Client: The target here is an excisionase from Pseudomonadota, possibly just one domain of it. Its sequence: MPTAGTPREFISTAQAAKQLGLSLGAVQQMVESGKLVAWKTAGGHRRIRQDSVDALLAQAQPSRTRGPRNAGEETDRFRVMVVEDDELLRHVYREALERWALPLDVRIFEHGLDALMAVGRQPPDLLITDLRMNGVNGFEMIRRLRDNPATLDIAIVVVSSLSAEEIEAEGGLPPDVVAYGKPVPFRELHGYVQALISLVRRQRVMASDIRADN
The binder is a nanobody of 126 residues, numbered straight along the chain. The starting design: QVQLQESGGGLVQAGGSLTLSCAVSGLTSGELDFGWFRQAPGKEREFVAAILPSGDKIYYTDSVKGRFTISRDNAKNTVFLQMNSLKPEDTAVYYCAATNLSTRGKSKGKGGNNYWGQGTQVTVSS
How does that design sit on the target?

Consultant: Keep in mind that every structure and every outcome we discuss is computed by a prediction model; no assay stands behind any of it. In the model, much of the contact comes from the binder's framework. Its F37, F47 and W116 lie against a target helix carrying E87, L88, H91 and E95, and its R45 forms a salt bridge with target E87. From CDR2, L52 rests on target V92, while Y59 covers V92, E95, A96 and R99. CDR3 reaches target loops: T99 hydrogen-bonds to D86, L101 meets P183 and S107 meets R132. One awkward spot is binder D62, a negative charge near target E95 and E98.

Client: The first round makes two swaps, D33T/S54G. What were those residues doing?

Consultant: D33, in CDR1, only grazes target L88 and L89, and S54, in CDR2, has no steady contact. With both swaps, predicted affinity rises by a large margin, so this becomes the best design so far. T33 now packs against L88, while G54 still touches nothing steadily. Binder L101 also gains L89 and K182, though S107 loses its packing on R132. A neutral threonine probably suits a leucine better than a charged aspartate does, but the two swaps were not separated.

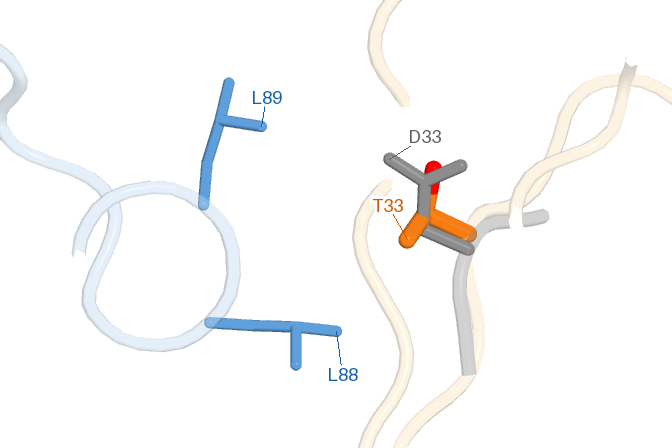
The D33T swap near target L88 and L89, with the old side chain in gray, the new one in orange and the target's residues in blue. In every panel, a dashed line is a polar contact in that particular model; the text counts only contacts that most of the models share.

Client: Next come three CDR3 swaps on that design, L101P/S102D/R104K.

Consultant: Before the change, L101 packs on target L89 and K182, while S102 and R104 just brush S161. The new version outperforms its parent in silico and is carried forward. K104 now packs on S161, but P101 and D102 have no steady contact. Nearby, T99 trades its hydrogen bond to D86 for packing on L89, the backbone of N100 bonds to D86, and N114 packs on D86. These contacts don't clearly explain the gain; a loop stiffened by proline is one possibility.

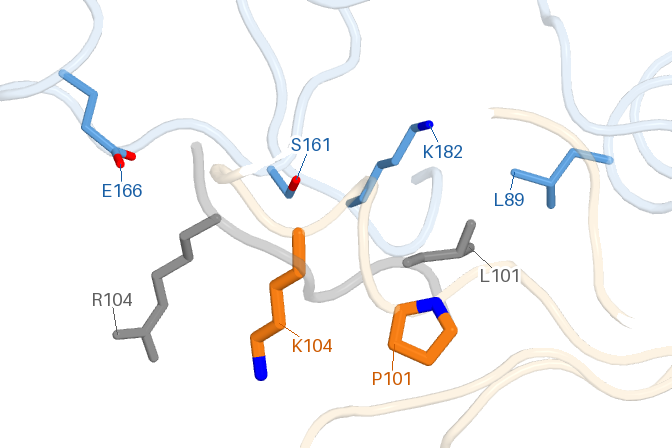
The L101P and R104K swaps, shown with target L89, S161, E166 and K182.

Client: Then G35K/Y59V/N114D. What is at stake there?

Consultant: G35 sits lightly by target L88. Y59 packs across V92, E95, A96 and R99. N114 packs on D86 and L88, and its side chain hydrogen-bonds to the backbone of E87 and L88. The triple variant is predicted to bind far more weakly, so the best design so far stays in place. The model finds no placement it trusts, which leaves no new contacts to read. Losing the bulk of Y59 and adding a negative charge near D86 and E87 may both hurt, but nothing here tells them apart.

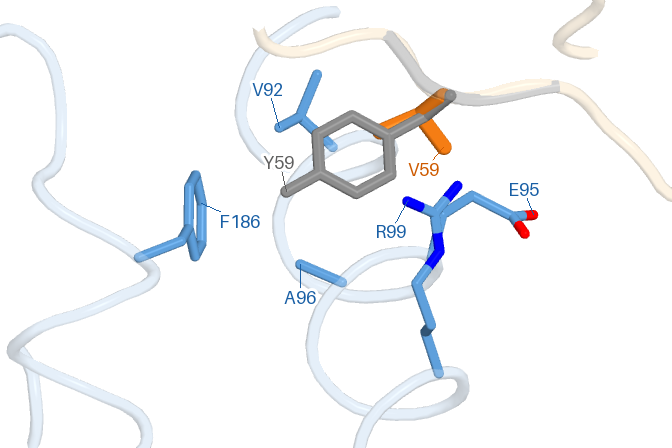
The Y59V swap, with the variant laid onto the earlier design's pose, beside target V92, E95, A96, R99 and F186.

Client: What about F34W/S107D, again on the best design so far?

Consultant: Both old residues make light contact, F34 with target L88 and S107 with R132. Predicted affinity hardly moves, and the pair is not adopted. W34 touches L88 as lightly as F34 did, and D107 has no steady contact. Around them, T99 regains a hydrogen bond to D86 and the backbone of P101 bonds to S161, while F47 loses L88 and both N100 and N114 lose hydrogen bonds. The likely reading is that gains and losses roughly cancel.

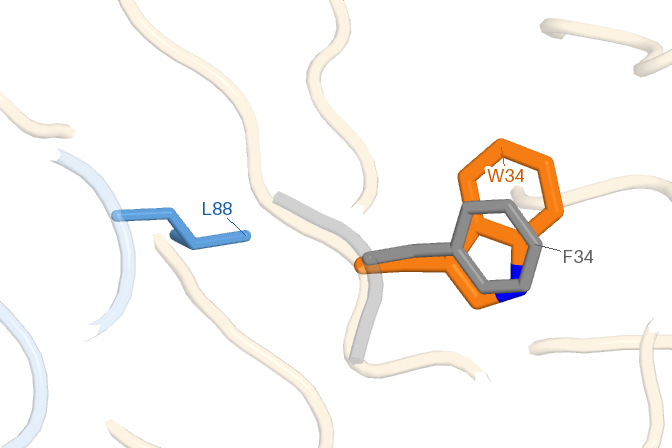
The F34W swap beside target L88.

Client: The next round returns to two of these positions and adds a third: F34L/Y59E/G109V.

Consultant: F34 still only skims target L88, Y59 has its broad packing, and G109 lightly touches M133 and N134. This variant is much less likely to bind, by the model, and is dropped. L34 behaves like F34, and V109 touches nothing steadily. E59 does form a salt bridge with target R99, yet it keeps packing only on E95 and A96, and the backbone hydrogen bond from I58 to R99 disappears. A likely problem is that E59 brings a negative charge beside E95, though the other swaps share the result.

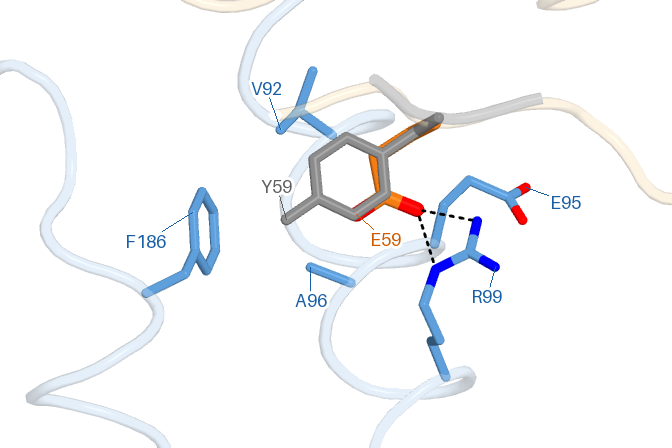
The Y59E swap, with target V92, E95, A96, R99 and F186.

Client: And S107D/G112Q?

Consultant: S107 brushes target R132, and G112 brushes D85 and D86. The model calls this one level with the best design so far, which stays as it was. Neither D107 nor Q112 makes steady contact. T99 regains its hydrogen bond to D86, while N100 loses one to D86 and N114 loses one to the backbone of E87. Since the old contacts were slight, there was probably little to lose.

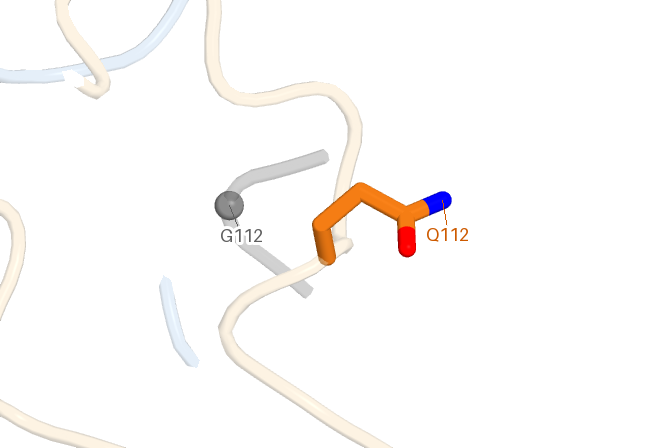
The G112Q swap, with the old binder laid onto the new pose and no target residue close enough to be drawn.

Client: Now K57R/Y59F/K110R. Y59 is in play again.

Consultant: It is, with its usual packing on V92, E95, A96 and R99. K57 lightly touches target R187, and K110 lightly touches N134. Computed binding comes out about even, so the swaps are not kept. F59 holds all four of Y59's contacts. R57 packs on R187 but sets two positive charges close together, and R110 loses its touch on N134. The ring at 59 seems to matter more than its hydroxyl, as far as a combined change can show.

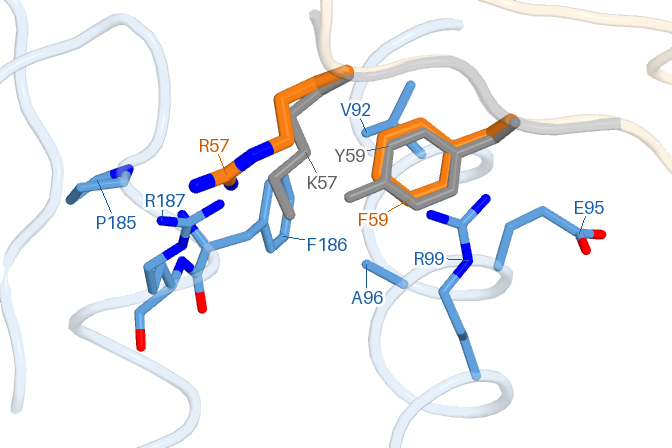
The K57R and Y59F swaps, with target V92, E95, A96, R99, P185, F186 and R187.

Client: Next is L52Y/P53Y/K110T.

Consultant: L52 packs on target V92 and F186, P53 packs on P183, and K110 is still only near N134. The trio underperforms in silico and goes no further. Oddly, Y52 keeps V92 and F186, adds P183, and hydrogen-bonds through its side chain to the backbone of V184. Y53 stays on P183, while T110 has no steady contact. The contacts don't explain this result: more of them did not mean better predicted binding.

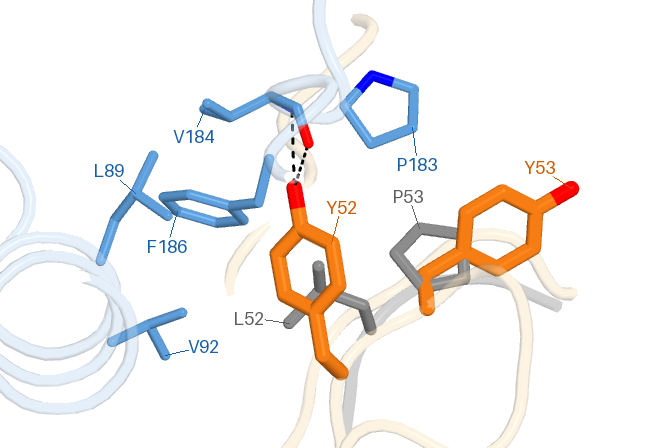
The L52Y and P53Y swaps, with target L89, V92, P183, V184 and F186.

Client: A smaller set follows, T33S/L52N.

Consultant: T33 packs on target L88, and L52 packs on V92 and F186. The pair is computed to be strongly unfavorable, so the earlier design stands. No trustworthy pose emerges, so there are no new contacts to compare. Both swaps give up nonpolar surface that faced nonpolar target residues, which may be the cause, but their shares can't be split.

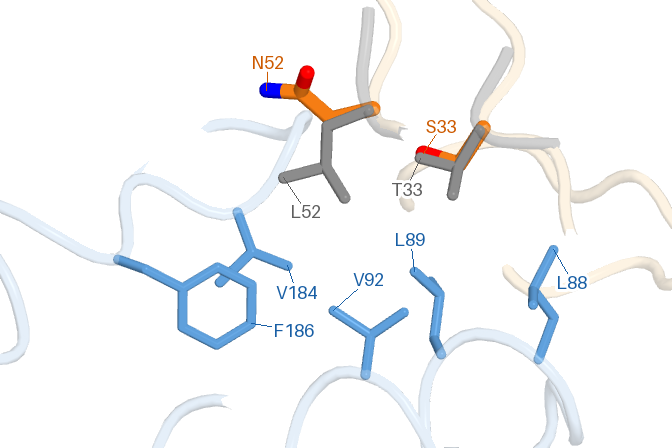
The T33S and L52N swaps, with the variant laid onto the earlier design's pose, near target L88, L89, V92, V184 and F186.

Client: Then T99S/N114L, both in CDR3.

Consultant: T99 packs on target D86 and L89. N114 packs on D86 and L88, with side-chain hydrogen bonds to the backbone of E87 and L88. The double swap is predicted to bind more tightly, and it becomes the best design so far. S99 now hydrogen-bonds to D86, and L114 packs on D86 and E87 without N114's hydrogen bonds. T103 gains packing on S161, while N100 loses its backbone bond to D86. Perhaps the greasier leucine repays the lost hydrogen bonds, but the swaps were only tested together.

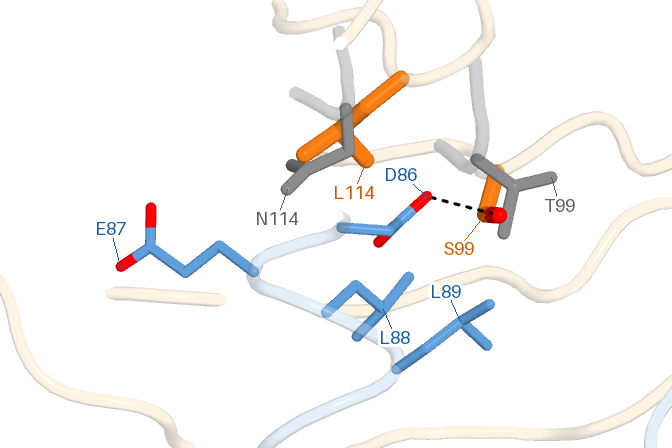
The T99S and N114L swaps, with target D86, E87, L88 and L89.

Client: On that new parent, S99R/G105K.

Consultant: S99 hydrogen-bonds to target D86, and the backbone of G105 hydrogen-bonds to E166. Predicted affinity falls, and the parent is retained. R99 gains a salt bridge with D86 and packs on D86 and L89, but it also puts a positive charge near K182. K105 has no steady contact, so the bond to E166 is gone. P53 and T103 lose their packing too. The crowding of like charges and the missing backbone bond are both plausible reasons.

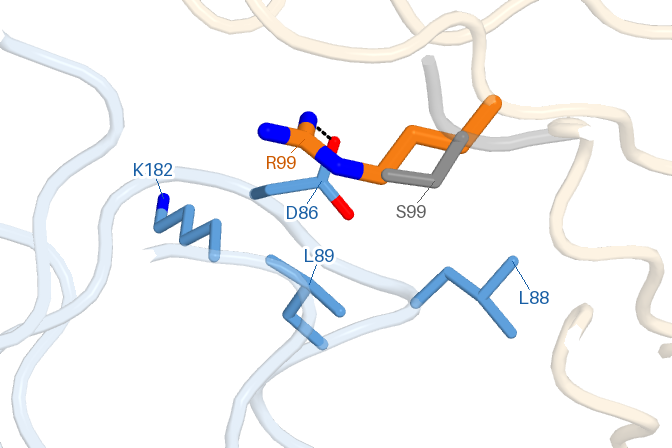
The S99R swap, with target D86, L88, L89 and K182.

Client: Next, I58Y/Y59H in CDR2.

Consultant: I58 contributes a backbone hydrogen bond to target R99, and Y59 its wide packing. The model makes this variant less likely to bind, and it is set aside. Y58 merely brushes R99. H59 packs on V92 and A96 and hydrogen-bonds to R99, but no longer packs on E95. D56 picks up a salt bridge with R99 and packing on F186, while T103 and W116 lose contacts. Histidine's smaller, more polar ring probably fills this site less well, though I58Y may contribute.

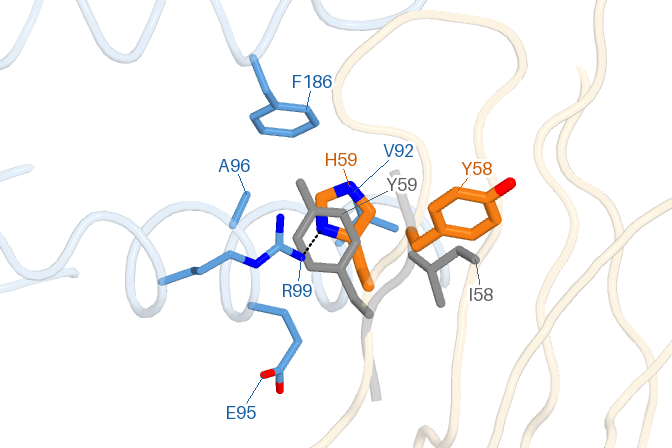
The I58Y and Y59H swaps, with target V92, E95, A96, R99 and F186.

Client: P101V/T103H/L114H goes back to CDR3. Does P101 have contacts by now?

Consultant: Yes, in this parent P101 packs on target K182 and P183. T103 packs on S161, and L114 on D86 and E87. The triple swap is computed to be unfavorable, and the parent remains. V101 only skims S161, H103 still packs on S161, and H114 has no steady contact. The packing lost at 101 and 114 is the likeliest reason, with no way to rank the two.

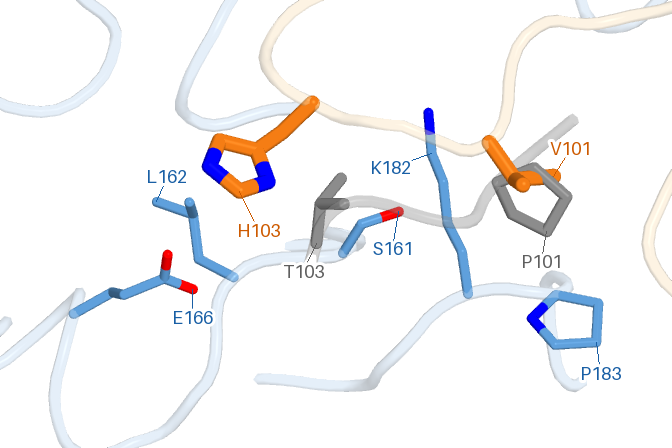
The P101V and T103H swaps, with target S161, L162, E166, K182 and P183.

Client: And A97L/P101A/K110Y?

Consultant: A97 sits lightly by target L88, P101 packs on K182 and P183, and K110 now packs on N134. Predicted binding drops sharply, so nothing is carried over. The model gives no dependable pose, and the contacts can't say which swap is to blame. Added bulk at 97 and lost surface at 101 are both candidates.

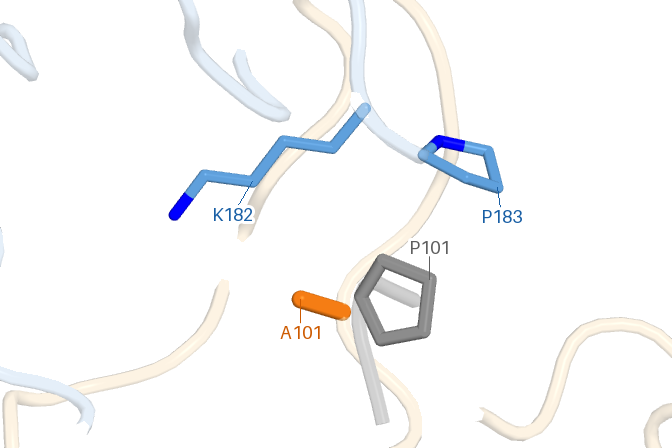
The P101A swap, with the variant laid onto the earlier design's pose, near target K182 and P183.

Client: Position 59 returns in Y59G/G111L/L114F.

Consultant: Y59 has the same four contacts, G111 has none that are steady, and L114 packs on target D86 and E87. This one is predicted to bind far more weakly, and the best design so far holds. G59 barely reaches E95, L111 finds no steady contact, and F114 packs on E87 and L88. The whole pose shifts: F37 loses H91, F47 loses E95 and I58 loses its bond to R99, while K57 gains F186 and K65 a salt bridge with E95. Removing the whole side chain at 59 probably costs a lot, but the shift blurs each swap's share.

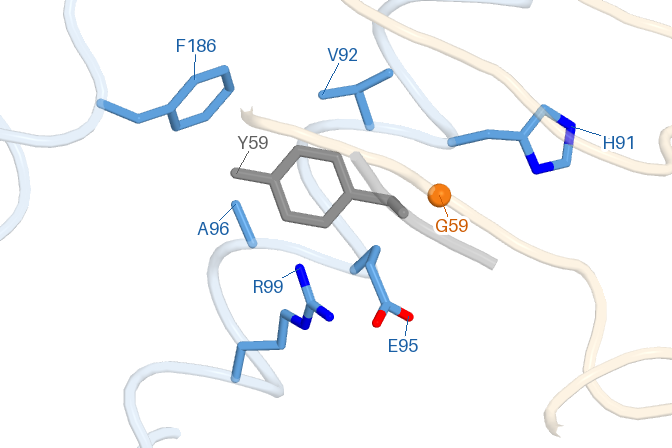
The Y59G swap, with target H91, V92, E95, A96, R99 and F186.

Client: What happens with Y59T/K110R?

Consultant: Y59 packs on its four target residues and K110 on N134. The pair is predicted to bind more weakly than its parent, which is kept. T59 holds only E95, and R110 has no steady contact. F47, T103 and W116 each lose packing as well. Threonine is likely too small to cover what the tyrosine ring covers.

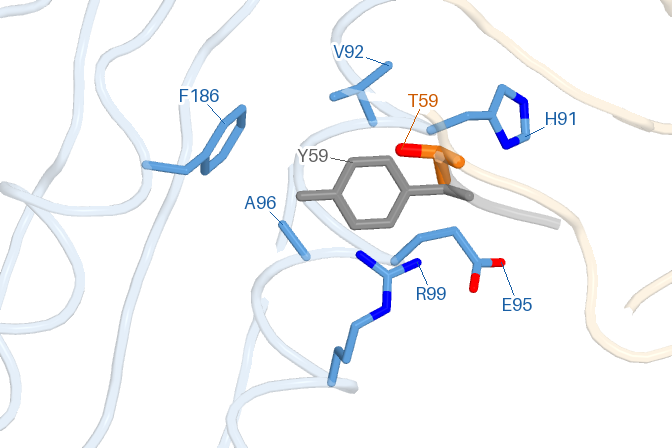
The Y59T swap, with target H91, V92, E95, A96, R99 and F186.

Client: So which design ends up best?

Consultant: The one from the T99S/N114L round. It carries D33T, S54G, L101P, S102D, R104K, T99S and N114L, and it is predicted to bind far more tightly than the starting design, with a confident modelled interface. Its sequence: QVQLQESGGGLVQAGGSLTLSCAVSGLTSGELTFGWFRQAPGKEREFVAAILPGGDKIYYTDSVKGRFTISRDNAKNTVFLQMNSLKPEDTAVYYCAASNPDTKGKSKGKGGNLYWGQGTQVTVSS

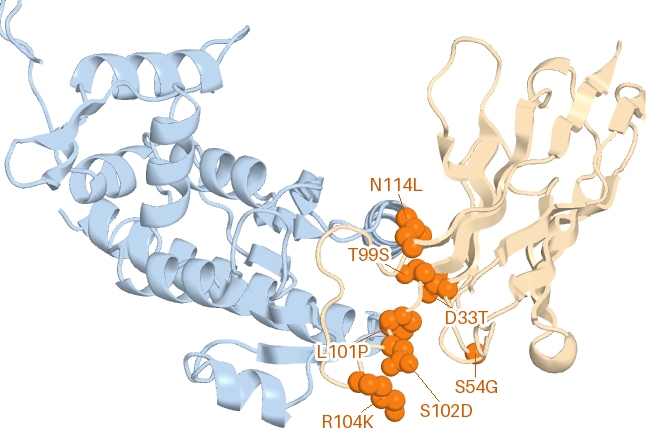
The whole final complex, with the target in pale blue, the binder in pale orange and the side chains that differ from the start as orange spheres.

Client: What does this target want from a binder, then?

Consultant: The predictions favor a broad nonpolar surface along the helix from E87 to R99. Binder position 59 is the clearest case: it wants a large ring, tyrosine or phenylalanine. Valine, glutamate, histidine, glycine and threonine all came in variants that scored worse, though always alongside other swaps. At 52, leucine against V92 and F186 is favored over asparagine or tyrosine, and at 33, threonine against L88 is favored over aspartate or serine, with the same caution.

In CDR3, the predictions favor a small polar residue at 99, near D86, over an arginine that also approaches K182. They favor leucine at 114, where aspartate, histidine and phenylalanine all sat in losing combinations. Proline at 101 looks better than leucine, valine or alanine, again only in combinations. Glycine at 105 is best left alone while its backbone bonds to E166.

The framework contacts of F37, R45, F47 and W116 were never swapped, so keeping them is a sensible default rather than a tested lesson. Positions 34 and 107 look tolerant, since F34W and S107D changed little. The main things to avoid are negative charge beside E87 and E95, small side chains at 59, and the assumption that an added contact means better binding: L52Y and S99R both gained contacts in variants predicted to be worse.